The starting design is a 94-residue helical minibinder against 8-oxo-dGTP diphosphatase from Fusobacteriaceae.

Target sequence: MKKIIEVVGAILENPNGDIFCAMRPKDKTFPGMWEFPGGKIEEGEEPKRALEREIKEELNIDIRADKLFDEVQKEYEEFVIKLSTYNCTVLDFSEFKLIEHQEFKWMEKESLMTLDWVPTDIPTVEKLVKL

Starting binder: MLGSSRENRREELLAMLEMLPEQYNREYIRKKRRGEEIDEEKLEILKERGIAAYGLVARFLGRSEEEAVREAEKLTLEELMKKLKEAKEELKKQ

Co-folded model of the target and the binder:
């Protein structure tokens, strides 16, 4: 039975309904590609707490992870990646800082597919666009 | 990301190295076999992704990323995919 790597991602909306998108750093996998910010769930960690932790580490903001939006699984030779994305509420944006990502954009939903997305995020982007 | 383990980095690289050939098969191999039109812009982007991946694997293995990138830039997309497959097999042994 293959190892399951659990990953969480944040759907952050601003008052205009735009979606926060982040460009992966050059020194990480899929460099220069766009993603929903987030990361791996650590052993024994609850998914929503993992997401809140990752967003603080990556963007220096406080959020509340709310409702599960989408769940995607992708099987690889040695493991399975399970990506869970959550609608989030931004509690405090005043200290926002790109700590790991090289760029960010607030994007209208209709324009999301113009970005060069990490492939595992594409199904979730497609779901967002259809709304 | 503080505290990111070497194993986490290995797993991320493995995922990328599996996704790139899937994109190549979809955008080129399958289309060519069916006589369908090739999207050259997508293939250029795919090559750029493959070159970057090859460099990142080299760095992970303790080799010069810059030298690996320059080597990969000289390859055709097909040759690059073969190199990435070899790199994946080497990475699996880590």
């Amino acid at each position: 039975m293959k190892k399951i790597i659990e990953v969480v991602g944040a759907i952050l909306e601003n008052p205009n309904g735009d979606i926060f998108c982040a460009m992966r750093p050059k020194d990480k996998t899929f460099p220069g590609m766009w993603e929903f910010p987030g990361g791996k769930i650590e052993e024994g960690e609850e998914p929503k707490r993992a997401l809140e932790r990752e967003i603080k580490e990556e963007l220096n903001i406080d959020i509340r992870a709310d409702k599960l939006f989408d769940e995607v699984q992708k099987e690889y030779e040695e493991f399975v990646i399970k990506l869970s994305t959550y609608n989030c509420t931004v509690l405090d944006f005043s200290e926002f800082k790109l700590i790991e990502h090289q760029e960010f954009k607030w994007m209208e939903k209709e324009s999301l597919m113009t970005l060069d997305w990490v492939p595992t995020d594409i199904p979730t982007v497609e779901k967002l666009v259809k709304l | 990301m503080l505290g990111s383990s070497r194993e986490n980095r290995r797993e991320e690289l493995l995922a990328m190295l599996e996704m790139l050939p899937e994109q190549y098969n979809r955008e080129y191999i399958r289309k060519k076999r069916r006589g369908e039109e090739i999207d050259e812009e997508k293939l250029e982007i795919l090559k750029e992704r493959g070159i970057a991946a090859y460099g990142l694997v080299a760095r992970f293995l303790g080799r010069s990323e810059e030298e690996a990138v320059r080597e990969a830039e000289k390859l055709t997309l097909e040759e690059l995919m073969k190199k990435l497959k070899e790199a994946k097999e080497e990475l699996k042994k880590q």

The binder's first helix lies across the target's Phe30, Tyr76 and Phe79, with charged side chains pairing around this aromatic patch. Helix 2 reaches the target's Asp27, Met33 and Asp116, and helix 4 meets its Glu77. All structures and binding outcomes here are computed, not measured.

## Mutant 1: M19L

Problem: Does M19L tend to improve or spoil predicted binding?

Solution: It tends to improve it. Leucine, on helix 1, touches the target's Phe30, Tyr76 and Pro119 just as methionine does, so the contacts don't explain the gain. This becomes the working design.

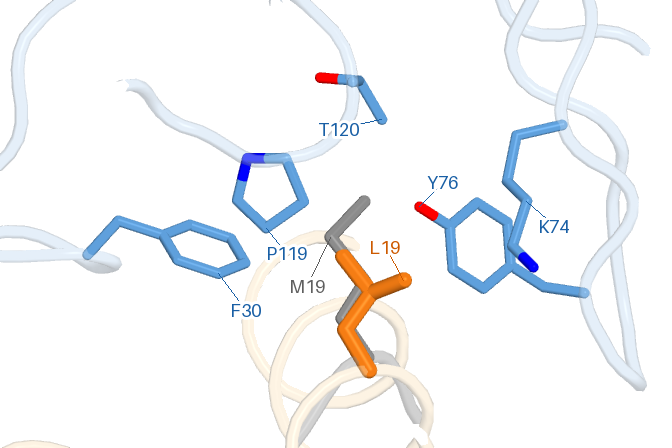
M19L, with the old side chain gray, the new one orange, and target residues including Phe30, Tyr76 and Pro119 blue. Throughout, dashed lines are the polar contacts of just the one model drawn; the text follows the consensus of the predictions, so the two can differ.

## Mutant 2: E11L

Problem: Which way does predicted binding move with E11L?

Solution: It stays about flat. On helix 1, leucine keeps the target's Phe79 but gives up Ile5 and the salt bridges to Lys3 and Lys40, suggesting those bridges add little net benefit. The working design keeps Glu11.

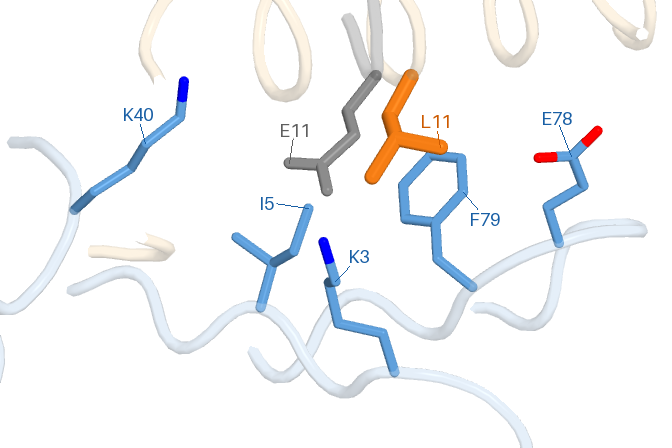
E11L beside target Lys3, Ile5, Lys40 and Phe79.

## Mutant 3: E12Q+E22D+Q23K

Problem: In which direction does E12Q+E22D+Q23K push predicted binding?

Solution: Sharply downward. Beforehand, these helix 1 positions respectively touch the target's Thr29, pair with Lys74 and graze Pro119. The mutant cannot be placed reliably, and no single swap can be blamed. All are dropped.

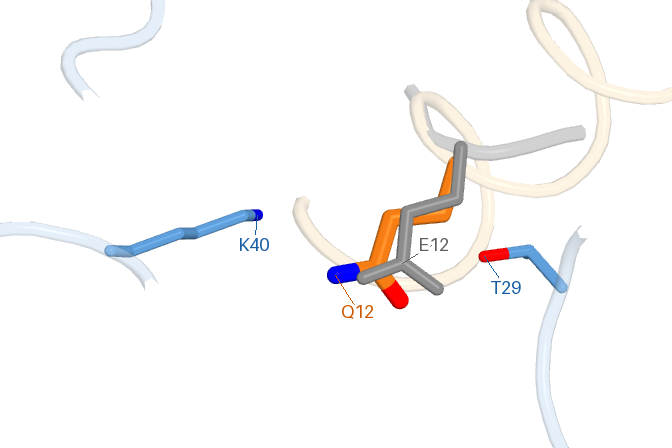
E12Q near target Thr29 and Lys40.

## Mutant 4: L19V

Problem: Is L19V expected to help or hurt binding?

Solution: Seemingly neither. The shorter valine loses the target's Tyr76 but still reaches Phe30 and Pro119, which may be enough here. The binder keeps Leu19.

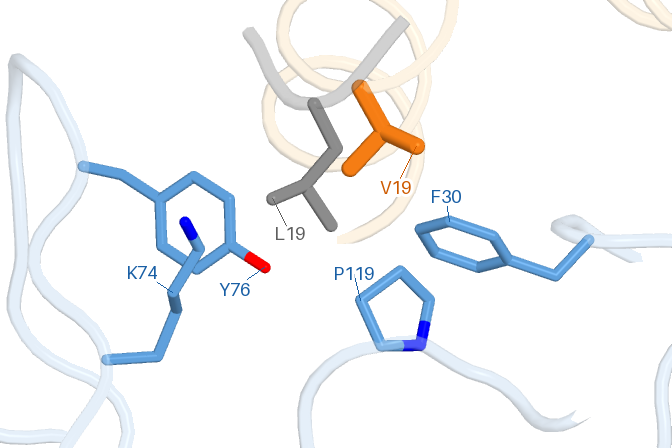
L19V with target Phe30, Tyr76 and Pro119.

## Mutant 5: M16F

Problem: Which direction does modelled binding take with M16F?

Solution: Upward. This helix 1 position keeps the target's Thr29 and Phe30 and adds Pro31, although binder Glu12 eases away from Thr29. A broad, rigid ring plausibly covers this loop better than methionine. M16F is carried forward.

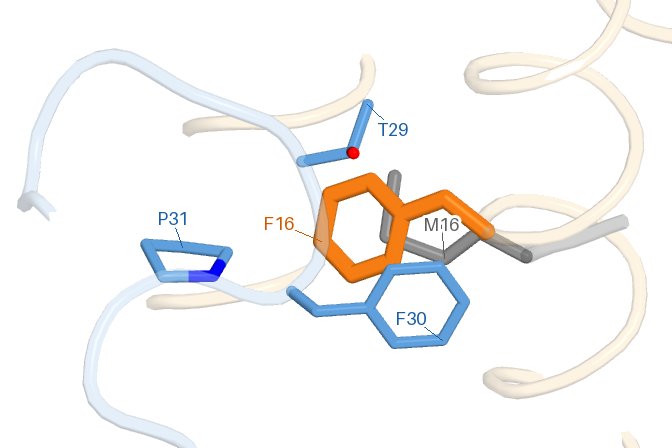
M16F against target Thr29, Phe30 and Pro31.

## Mutant 6: E12D

Problem: Where does E12D push predicted binding?

Solution: Upward. Glutamate only brushes the target's Thr29 and Phe30, whereas the shorter aspartate forms a salt bridge with Lys40. The pose also shifts, bringing binder Leu2 onto target Phe30 and moving binder Asn8 from target Lys40 to Asp27 and Lys28, so the gain may have several sources. E12D joins the working design.

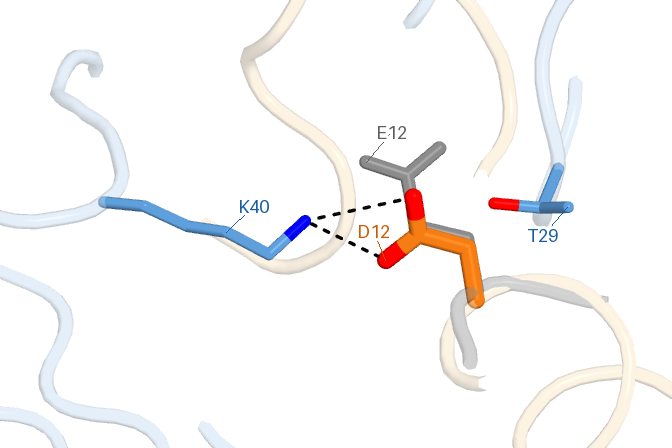
E12D with target Thr29 and Lys40.

## Mutant 7: S5E+A15I+K88N

Problem: Does S5E+A15I+K88N improve or spoil computed binding?

Solution: It spoils it badly. In the binder's opening loop, position 5 goes from grazing target Lys28 to a backbone hydrogen bond with it. Ile15, on helix 1, adds target Ile81, while Asn88, on helix 4, loses lysine's salt bridge to target Glu77. Crowding or the lost charge could be responsible, but the swaps aren't separated. None is kept.

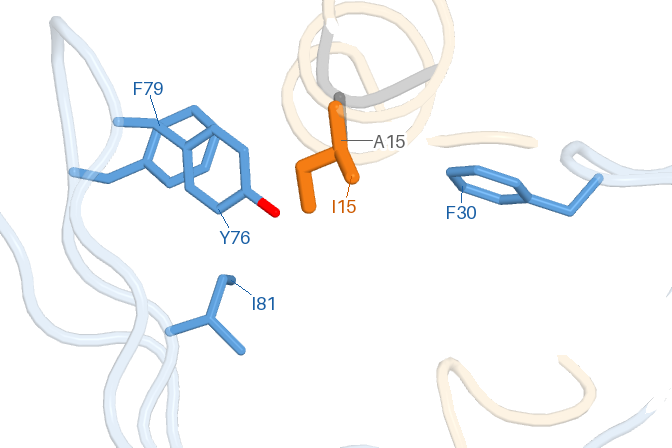
A15I among target Phe30, Tyr76, Phe79 and Ile81.

## Mutant 8: A15M

Problem: Which way does predicted binding move with A15M?

Solution: Downward. Methionine retains alanine's contacts with the target's Phe30, Tyr76 and Phe79 and reaches Ile81, while the binder's opening loop finds new partners. Added contacts don't explain a loss, though the bulk may fit poorly in this pose. The working design is unchanged.

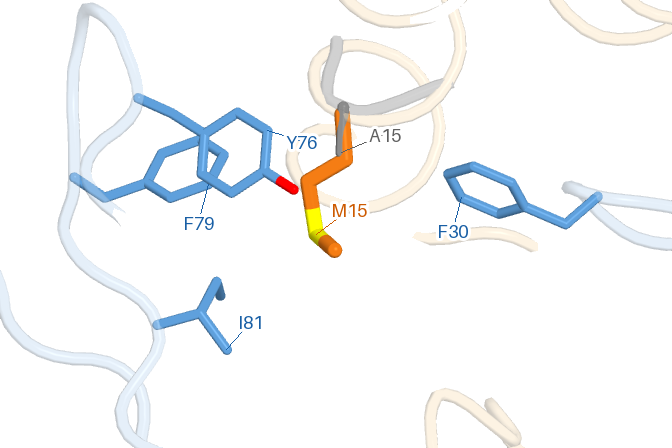
A15M among target Phe30, Tyr76, Phe79 and Ile81.

## Mutant 9: N8Y+E11N+A15M

Problem: In which direction does N8Y+E11N+A15M push modelled binding?

Solution: Downward. On helix 1, Tyr8 rests against target Lys40, giving up asparagine's hydrogen bonds to the target backbone at Asp27 and Thr29. Binder Asn11 loses the salt bridge to target Lys3, and Met15 again reaches target Ile81. Since A15M alone also does worse, the other swaps' roles are unclear. The mutant is set aside.

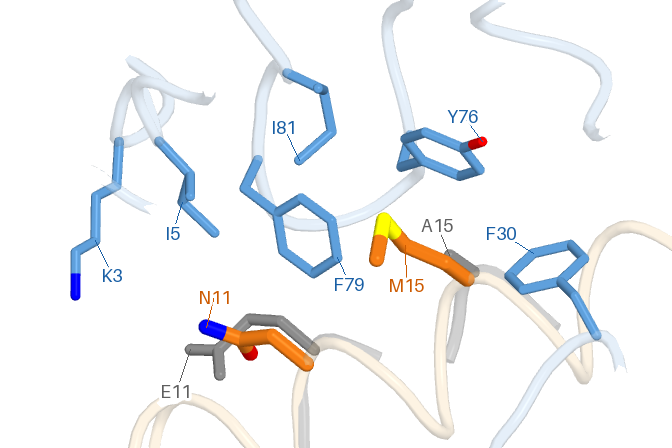
A15M and E11N with target Lys3, Ile5, Phe79 and Ile81.

## Mutant 10: L2V

Problem: Is L2V predicted to strengthen or weaken binding?

Solution: It seems to do neither. In the opening loop, valine still touches the target's Phe30 but loses Ile81, a contact that appears dispensable. The binder keeps Leu2.

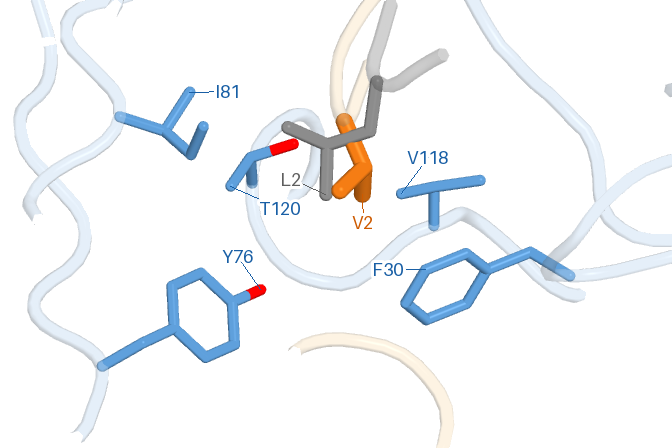
L2V near target Phe30, Ile81 and Val118.

## Mutant 11: D12E+A15M+L19M

Problem: Where does computed binding go with D12E+A15M+L19M?

Solution: Upward. The pose shifts, and binder Glu12 trades target Lys40 for a salt bridge with Arg24 and a hydrogen bond to Thr29. Binder Met15 adds target Ile81, while Met19 keeps leucine's target partners, Phe30, Met33 and Pro119. The binder's Met1 also settles onto target Arg24 and Phe30.

A15M does worse alone, so its value probably depends on its neighbours and how the helix sits. All three swaps enter the working design together.

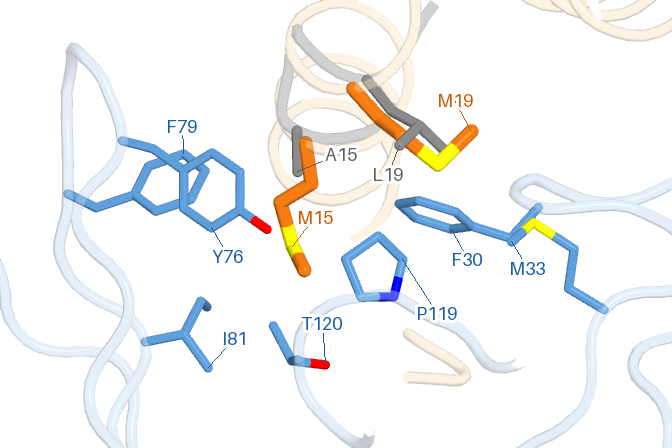
A15M and L19M with target Phe30, Met33, Tyr76, Ile81 and Pro119.

## Mutant 12: R49W

Problem: Which way does R49W push predicted binding?

Solution: Steeply downward. On helix 2, arginine lies against the target's Met33 and pairs with Asp116. Tryptophan keeps the packing but has no charge to offer, a likely cause of the drop. Binder Glu12 also loses target Arg24. The working design keeps Arg49.

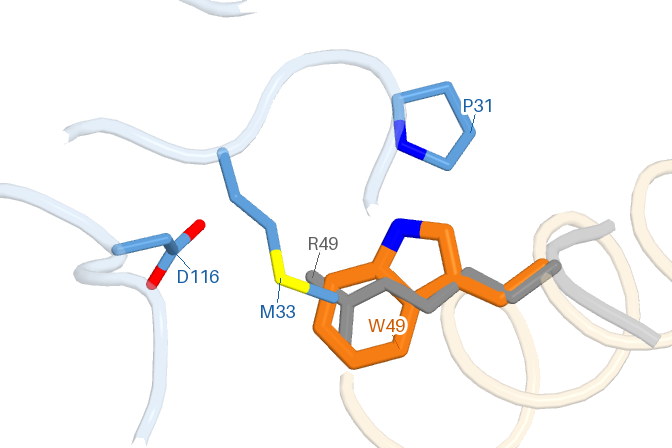
R49W beside target Pro31, Met33 and Asp116.

## Mutant 13: L2H

Problem: Does L2H tend to improve or spoil modelled binding?

Solution: It tends to spoil it. Neither residue has a consistent target partner in this pose, so the effect may be indirect: binder Met1 leaves target Arg24 and Phe30, and binder Glu12 loses its bridge to Arg24. The swap is dropped.

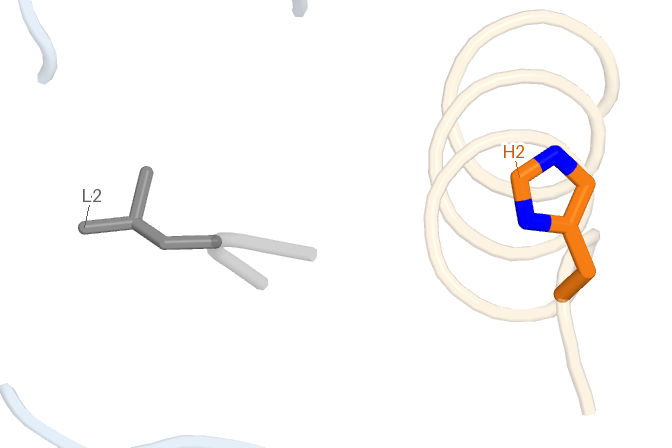
L2H, with the old binder overlaid on the new pose and no target residue close enough to draw.

## Mutant 14: M15V+E22D+R49I

Problem: Which direction does predicted binding move with M15V+E22D+R49I?

Solution: Far downward. The swaps shorten the side chain in the aromatic patch, trim one that grazes target Lys74, and remove the charge facing target Asp116. No dependable pose emerges, so their shares of the damage are unknown. None is carried forward.

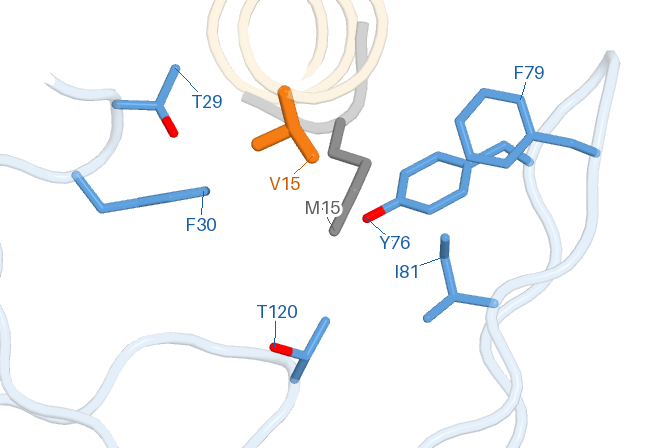
M15V with target Phe30, Tyr76, Phe79 and Ile81.

## Mutant 15: L2P

Problem: In which direction does L2P push computed binding?

Solution: Downward. Like leucine, proline makes no lasting target contact. As with histidine, binder Met1 and Glu12 both lose target Arg24, hinting that position 2 helps arrange the opening loop. The binder keeps Leu2.

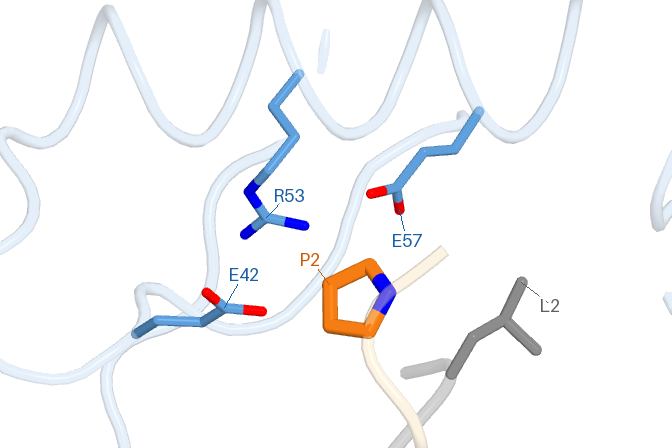
L2P near target Glu42, Arg53 and Glu57, with the old binder overlaid on the new pose.

## Mutant 16: E18I

Problem: Is E18I expected to improve or spoil binding?

Solution: It spoils it badly. On helix 1, Glu18 lies against the target's Tyr76 and Glu77 and hydrogen-bonds to the Glu77 backbone. Isoleucine touches Tyr76 and Phe79 and removes the like-charge repulsion, but its side chain cannot make that bond, which may matter more. Binder Arg10 also loses its salt bridge to target Glu78. The swap is dropped.

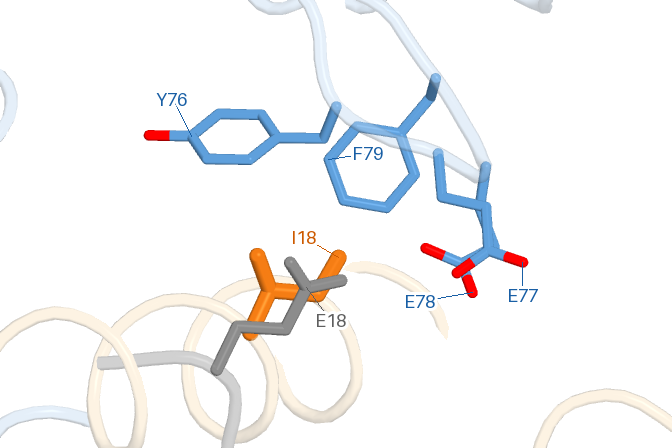
E18I beside target Tyr76, Glu77, Glu78 and Phe79.

## What this target wants

The best of the series is mutant 11, with a confidently modelled interface and far better predicted binding than the start. Because positions 12 and 19 return to their starting residues, its net change is just A15M+M16F.

Final binder: MLGSSRENRREELLMFLEMLPEQYNREYIRKKRRGEEIDEEKLEILKERGIAAYGLVARFLGRSEEEAVREAEKLTLEELMKKLKEAKEELKKQ

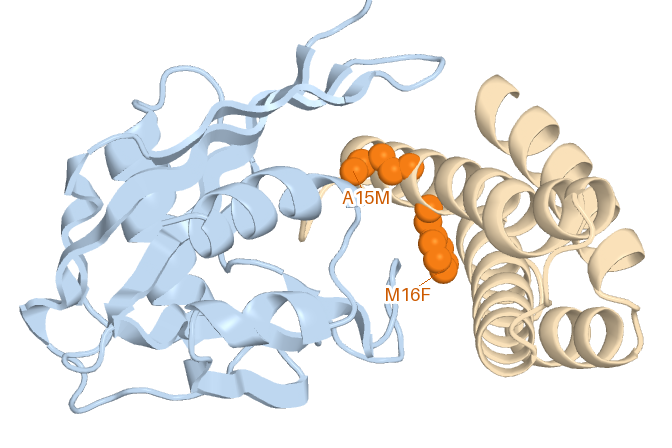
The whole final complex, with the target pale blue, the binder pale orange and the A15M+M16F side chains as orange spheres.

The predictions favor a hydrophobic face on helix 1. The binder's Phe16 covers the target's Thr29–Pro31 loop, and position 19 accepts methionine, leucine or valine against target Phe30 and Pro119. Binder Met15 reaches across the aromatic patch to target Ile81, but comes out ahead here only alongside the binder's Glu12 and Met19.

Around that face, they favor well-placed polar side chains on the binder: Glu18 at the target's Glu77 backbone, Arg49 at its Asp116, and an acid at position 12 for its Arg24 or Lys40, depending on the pose. Binder Lys88 and Lys92 also pair with target Glu77, though neither is tested alone.

They argue against hydrophobic replacements for binder Glu18 or Arg49, and against histidine or proline at position 2. Extra bulk at position 15 is best judged together with its neighbours, since more contact does not always mean better predicted binding.